# Shaping a nanobody against a globin

The target was a globin, a member of a family of helical proteins known for carrying heme. Its binding site combined a pocket lined with aromatic and other nonpolar side chains, mostly from helices, with a more polar rim of loops and helix surfaces.

Target sequence: MEYYESTLYELIGGAETIRRLVEAFYSKVAVHPDLKPIFPEDFTEVKEKQYLFLTQFFGGPPLYSNVYGHPMLRARHMQFPVTPTRVQAWLSCMSAAMDEIGLEGTYRDAMFERLKMTAHHMMNTPEEKEAT

Starting nanobody sequence: QVQLQESGGGLVQPGGSLRLSCAASGRTFSYDDMSWFRQAPGKEREFVAVATWGGASTFYADSVQGRFTVSRDDAKNTVYLQMNSLKPEDTAVYYCAIEVIFMGLFSRSYWGQGTQVTVSA

Co-folded model of the target and the binder:
């Protein structure tokens, strides 16, 4: 069985590009007033999680699911509401990070639109009432 | 409004089989994990199986490895659990769960109401 299409991950330069994007992104998060307070002071762990996630999200190897797919692997997601303000700040930092590492053109647009869709799903998910 | 509906539970003899289904509605979950958990009387809810998004991987609890198979049909927004070689210790309420993950860091979970599986002579 043969698959003809390349993934966004491959088209943008694979692991090196994702790593550079993550580094640039967190340099923006570190000084962003709406994001800095909800992230840990040490970005080491979140950078690694983000590298694994974005690799898989853009069609690369399933690095995130191989590490965090099993609930018993102690993956802990942050417990903050994902508000419209935080999503816009996140997207702004990501756009600036893409600019910094030289991502442009059709591939950048495809990446960014997929990220916006996922963010939209988080914001448009009905407000969750606290479980009893 | 997201809803998860499990079906397929029931009473079965040891060694028998059942197939659980969980249909999600309200939105599509193509980039989200679909999983099964179970809770036996007097015990904590435990993980059973997960079909991770993007066709990447499936994972199973050790107690069901080789006997249960999880699968998903993204076109139908549905996750399945095929349970073979059932044992009395598999008796539990089985819950469907979907974990929505944003940026690999944030999540929220949706849970079904559960379906009873009873393995008894």
């Amino acid at each position: 069985m043969e698959y003809y299409e390349s993934t966004l991950y491959e088209l943008i330069g694979g692991a090196e590009t994702i790593r550079r994007l993550v580094e640039a992104f967190y340099s923006k998060v570190a000084v962003h007033p709406d994001l800095k307070p909800i992230f840990p002071e040490d970005f080491t762990e979140v950078k690694e999680k983000q590298y694994l996630f974005l690799t898989q999200f853009f069609g690369g190897p399933p690095l995130y699911s191989n590490v965090y797919g099993h609930p018993m692997l102690r993956a802990r997601h942050m417990q903050f509401p994902v508000t419209p303000t935080r999503v816009q700040a996140w997207l702004s930092c990501m756009s600036a990070a893409m600019d910094e590492i030289g991502l442009e053109g059709t591939y950048r647009d495809a990446m960014f639109e997929r990220l916006k869709m996922t963010a939209h799903h988080m914001m448009n998910t009905p407000e969750e009432k606290e479980a009893t | 409004q997201v809803q998860l509906q499990e079906s397929g539970g029931g009473l079965v003899q040891p060694g028998g089989s059942l197939r659980l289904s969980c249909a999600a509605s309200g939105r599509t979950f193509s980039y989200d994990d679909m999983s099964w958990f179970r809770q036996a009387p007097g015990k904590e809810r435990e993980f059973v199986a997960v079909a991770t998004w993007g066709g990447a991987s499936t994972f199973y609890a050790d107690s069901v490895q080789g006997r249960f198979t999880v699968s998903r049909d993204d076109a139908k927004n549905t996750v399945y659990l095929q349970m073979n070689s059932l044992k009395p210790e598999d008796t539990a309420v089985y819950y469907c769960a979907i974990e929505v993950i944003f940026m690999g860091l944030f999540s929220r979970s949706y849970w079904g109401q559960g379906t009873q599986v009873t393995v008894s002579a």

Residues were numbered sequentially along each chain, not by an antibody scheme. All structures and binding effects here were model predictions, so experiments could tell a different story. Each round compared a variant with the baseline, the best design up to that point.

## CDR3 in the pocket and along its edge

Round 1 made the mutation F102P, and the variant was predicted to bind more weakly than the starting design. Binder F102 had nestled against target W90, T118, A119 and M122, whereas the proline variant could not be placed reliably on the target. Proline removes the aromatic ring and restricts the backbone, so lost packing, a distorted loop or both may have been responsible. F102 stayed.

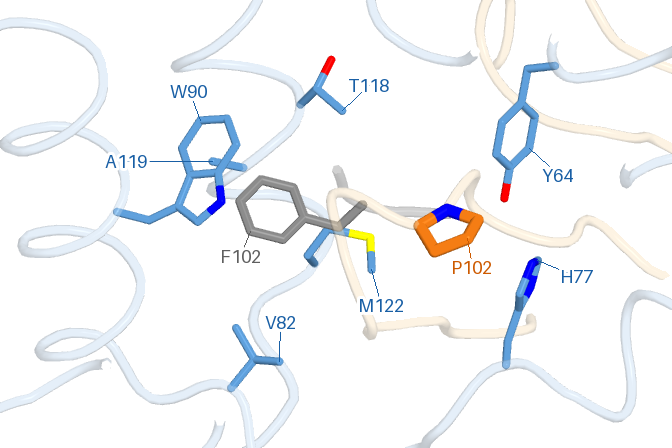
F102P is shown near target W90, T118, A119 and M122, with the old side chain in gray, the new one in orange and target residues in blue. Each close-up shows one of several predicted models, with close polar atoms joined by dashes; the text follows the consensus of the predictions, so the two can differ.

Round 2 tried L105W, which read as a non-event for predicted binding. The leucine had touched target F39, V46, K49 and M78. Tryptophan kept F39 and M78, including the backbone hydrogen bond to M78, reached F25, Y26 and W90, and formed hydrogen bonds with Y26 and Q50. The backbone of binder G104 also gained a bond to target K49. The contacts did not explain why these additions brought no benefit, and leucine was retained.

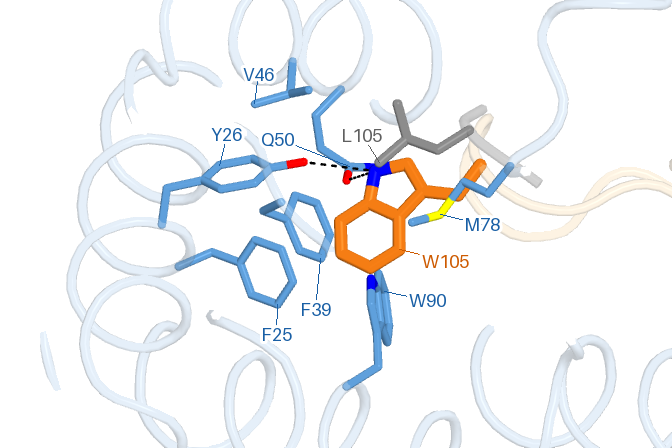
L105W is shown among target F25, Y26, F39, V46, Q50, M78 and W90.

In round 3, R108L tied with the baseline on predicted affinity. The arginine had lain along target M122 and T125 and donated a hydrogen bond to the backbone of P126. Leucine, whose side chain cannot make that bond, kept only M122. Elsewhere, binder Y31, M103 and F106 picked up packing with target R114, Q50 and F80, respectively, which may have offset the loss. The mutation was not adopted.

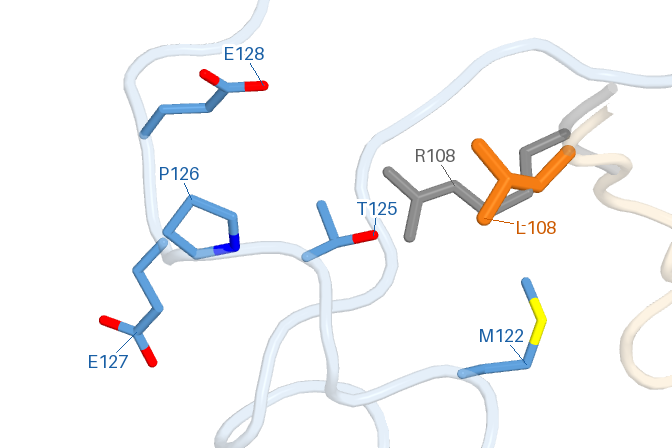
R108L is shown beside target M122, T125, P126, E127 and E128.

## CDR2 against a helix face

Round 4 introduced W53F, a probable improvement in modelled binding. Both rings rested on the target's own F53 and its helix neighbours Q56 and F57. With phenylalanine, the binder backbone at this position also formed a hydrogen bond to target Q56. Nearby, binder T52 gained a hydrogen bond to target S65, while binder S57 lost one to target N66. The smaller ring may have let CDR2 settle more comfortably while preserving aromatic packing. W53F entered the baseline.

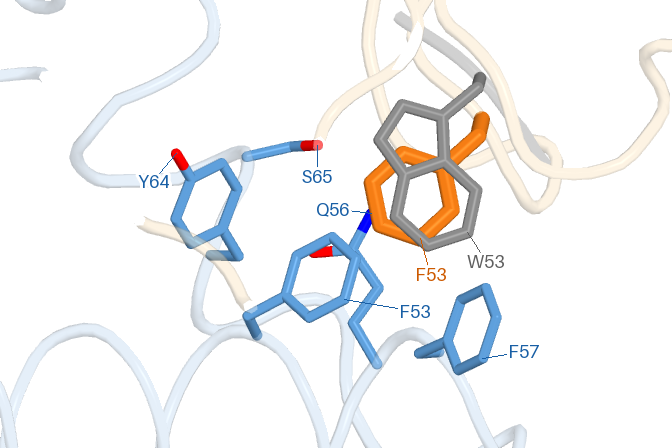
Binder W53F is shown with target F53, Q56, F57, Y64 and S65.

## The core and flank of CDR3

Round 5 paired M103F with S109K, and the computed verdict was stabilizing for binding. Binder M103 had only grazed target F25, Q50, F53, M94 and L115, whereas phenylalanine packed against W90 and L115. Binder S109 had lacked a steady partner, and lysine reached target E128. Binder F102 also gained contact with target F80, and binder R108 with target V82 and the backbone of T125.

A rigid ring plausibly filled the nonpolar pocket better than a flexible methionine, and a positive side chain may have suited the acidic loop. Neither mutation was tested alone here, so the credit belonged to the pair. Both were carried forward.

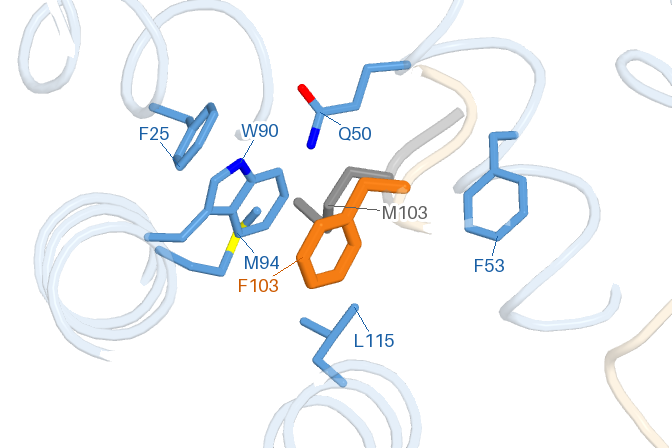
M103F is shown among target F25, Q50, F53, W90, M94 and L115.

Round 6 made Y110L, and this variant was predicted to bind more tightly than the baseline. Tyrosine had lain against target T125 and P126, with a hydrogen bond to T125. Leucine kept only the packing against T125, but the interface shifted around it. Binder V100 gained target H121 and T125, and binder T28 reached target M117, while the recent contacts of F102 with target F80 and R108 with target V82 disappeared. A smaller residue may have allowed a better fit elsewhere. Y110L was kept.

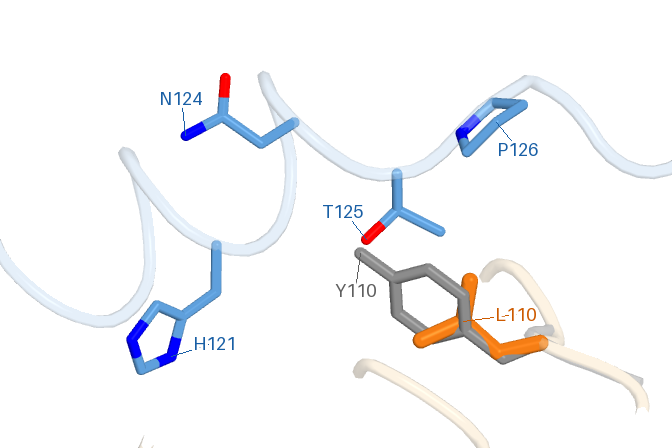
Y110L is shown beside target H121, N124, T125 and P126.

Round 7 tested F106Y, which amounted to a loss for predicted binding. Phenylalanine had contacted target M78, F80 and V82. Tyrosine no longer reached V82, and binder T28 lost target M117. The added hydroxyl may have made an already bulky side chain harder to accommodate against this target loop. The baseline did not change.

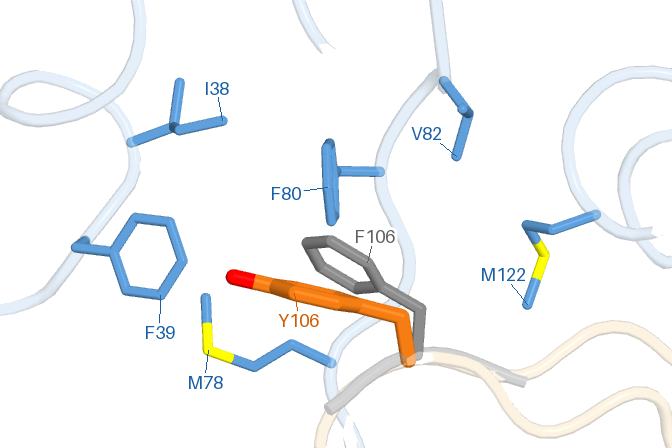
F106Y is shown with target I38, F39, M78, F80, V82 and M122.

In round 8, I101L drew level with the baseline on computed affinity. Isoleucine had touched target F53 and Y64, while leucine touched only F53. The two side chains share their size and nonpolar character but branch differently, and that difference apparently mattered little. I101 remained.

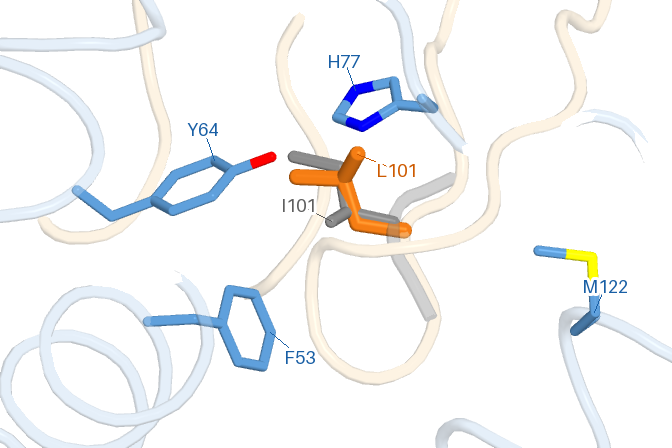
I101L is shown near target F53, Y64, H77 and M122.

## Across CDR2 and the CDR3 core

Round 9 combined binder mutations F53G and F103M, and the prediction was a severe impairment. Binder F53 had packed against target F53, Q56 and F57. Binder F103 had leaned on target W90, with its backbone bonded to Q50. The variant had no dependable binding pose. Removing two aromatic rings probably weakened two patches at once, and glycine may also have loosened CDR2, but their separate costs could not be assigned. Both mutations were discarded.

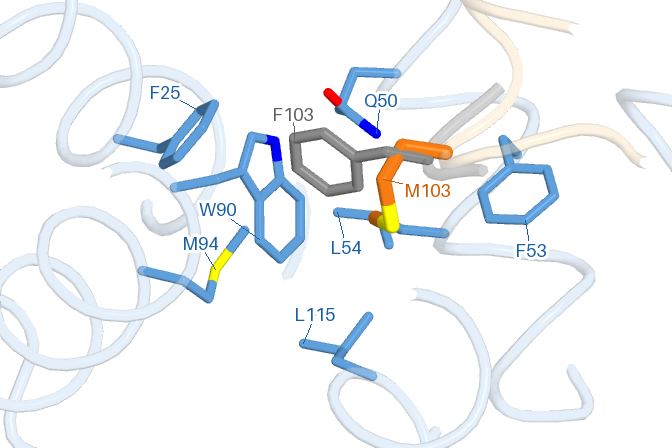
F103M is shown among target F25, Q50, F53, L54, W90, M94 and L115.

Round 10 brought S57T, with a computed verdict of neutral for binding. In the current baseline, binder S57 again formed its hydrogen bond to target N66. Threonine merely brushed target P62, S65 and N66. That bond was probably worth little, as is common at a rim where water can satisfy the same groups. Serine stayed.

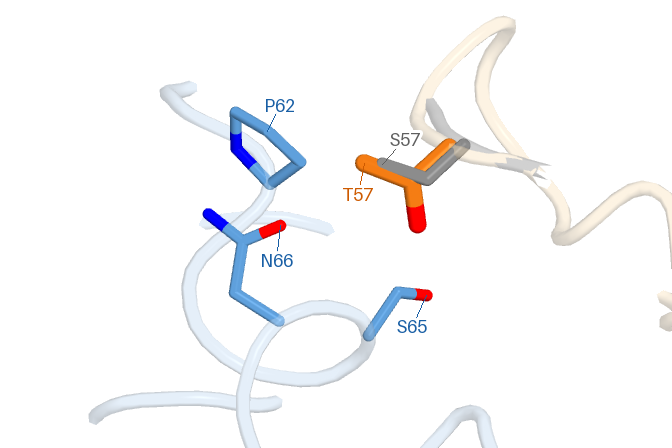
S57T is shown beside target P62, S65 and N66.

Round 11 put F53P and G104N into the binder, and the variant was predicted to bind far more weakly. In the baseline, the backbones of binder F53 and G104 had formed hydrogen bonds to target Q56 and Y64, respectively. No trustworthy pose emerged for the variant. Proline could have cost CDR2 both its aromatic packing and its shape, while asparagine could have crowded a turn suited to glycine. Either or both might explain the drop, and neither was kept.

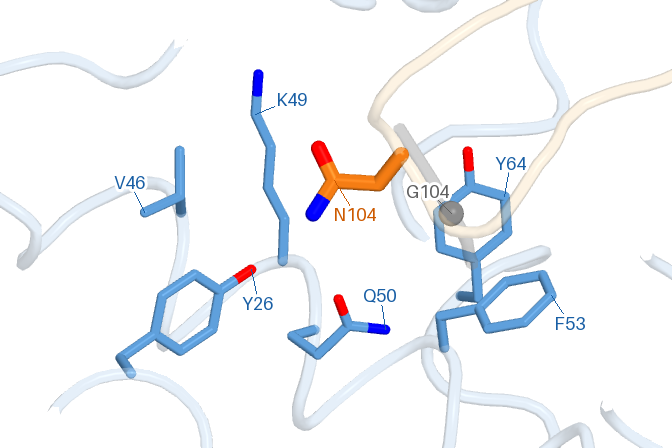
G104N is shown with target Y26, V46, K49, Q50, F53 and Y64.

## The target's loops and neighbouring helices

Round 12 tried L110H, which made no real difference to predicted binding. Histidine preserved leucine's packing against target T125 and added a hydrogen bond to it. Tyrosine had also bonded to T125, so the three residues together suggested that modest size mattered more here than hydrogen bonding. L110 was retained.

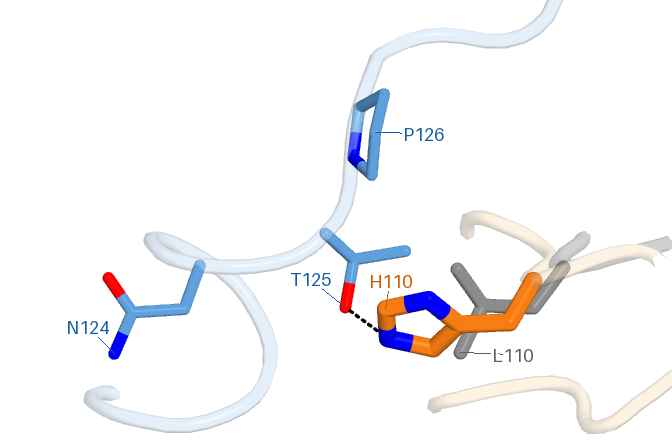
L110H is shown beside target N124, T125 and P126.

In round 13, F106D beat the baseline on predicted affinity. Where phenylalanine had contacted target M78, F80 and V82, aspartate contacted F80 and M122. Within the pocket, binder F102 regained target F80, and binder F103 added target F53 and F57, although binder G104 lost its backbone bond to target Y64. Considered alongside the poorer tyrosine variant, this suggested that a short, polar residue at 106 let the nearby CDR3 rings seat better. F106D joined the baseline.

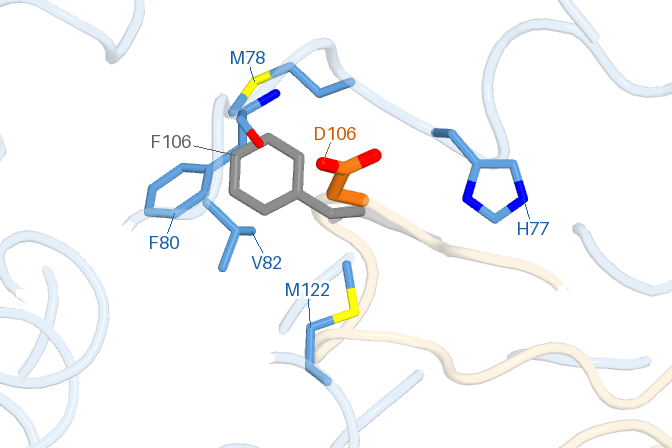
F106D is shown near target H77, M78, F80, V82 and M122.

Round 14 coupled Y31L in CDR1 with F53Y in CDR2, a probable impairment of modelled binding. Leucine kept the packing of binder Y31 against target F57, R114 and M117 but lost its hydrogen bond to R114. Binder Y53 kept the existing contacts and added a hydrogen bond to the backbone of target F53, and binder A56 reached target Q56.

However, binder T28, F59 and V100 lost their contacts with target M117, H70 and T125, respectively. These scattered losses may have outweighed the local gains, though neither mutation could be blamed individually. The pair was dropped.

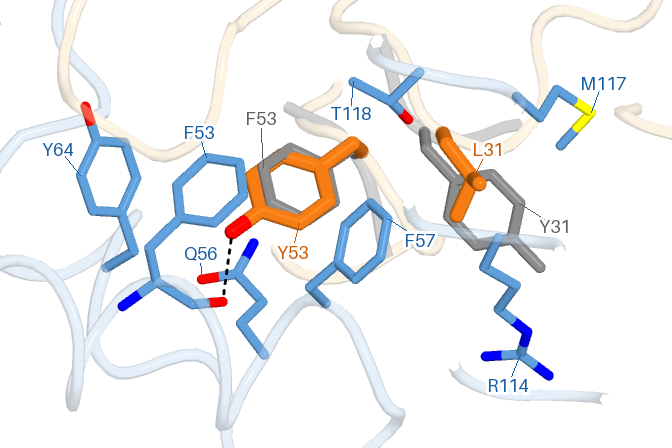
Binder F53Y and Y31L are shown with target F53, Q56, F57, R114 and M117.

Round 15 made D106N, and the prediction was neutral for binding. Asparagine kept target M122, packed against Q79 instead of F80, and formed a hydrogen bond to the backbone of F80. Binder L105 gained backbone bonds with target Q79 and F80, while binder T28 lost target M117. Because the uncharged counterpart of aspartate did about as well, negative charge was probably not the source of the benefit at 106. D106 stayed.

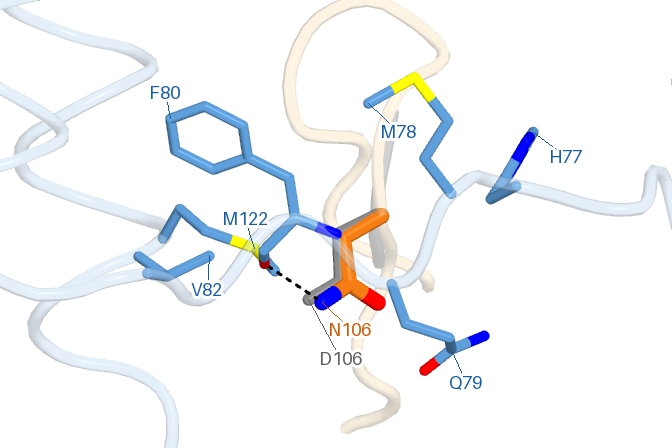
D106N is shown near target H77, M78, Q79, F80, V82 and M122.

## The whole interface

The best design was the one from round 13, carrying W53F, M103F, F106D, S109K and Y110L. It was predicted to bind far better than the starting nanobody, and its interface was modelled with confidence.

Final nanobody sequence: QVQLQESGGGLVQPGGSLRLSCAASGRTFSYDDMSWFRQAPGKEREFVAVATFGGASTFYADSVQGRFTVSRDDAKNTVYLQMNSLKPEDTAVYYCAIEVIFFGLDSRKLWGQGTQVTVSA

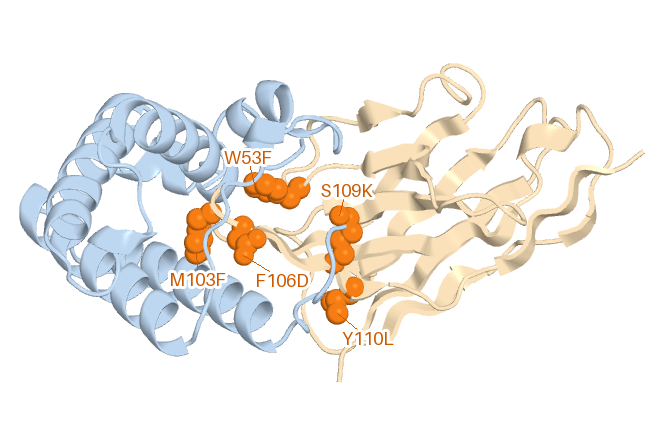
The final complex is shown with the target in pale blue, the binder in pale orange and the side chains that differ from the start as orange spheres.

The predictions favored a binder anchored by aromatic rings on two patches. In CDR3, F102 and F103 occupied the nonpolar pocket around target W90, supported by nonpolar residues at 101 and 105, where leucine and tryptophan, respectively, were tolerated. In CDR2, phenylalanine at 53 suited target F53, Q56 and F57 better than tryptophan did. Binder Y31 and R108 added polar links at the rim, including a salt bridge from R108 to target E127, although leucine had matched that arginine earlier. Binder K109 had no steady contact in the final model, leaving its role uncertain.

Beside the anchors, the predictions favored less bulk: aspartate or asparagine at binder position 106, and leucine or histidine at 110. Extra hydrogen bonds alone were a poor guide to improvement. The changes to avoid were proline at 102, phenylalanine or tyrosine at 106, and Y31L together with F53Y. The largest predicted losses came from removing the ring at binder position 53 while also altering the CDR3 core at 103 or 104.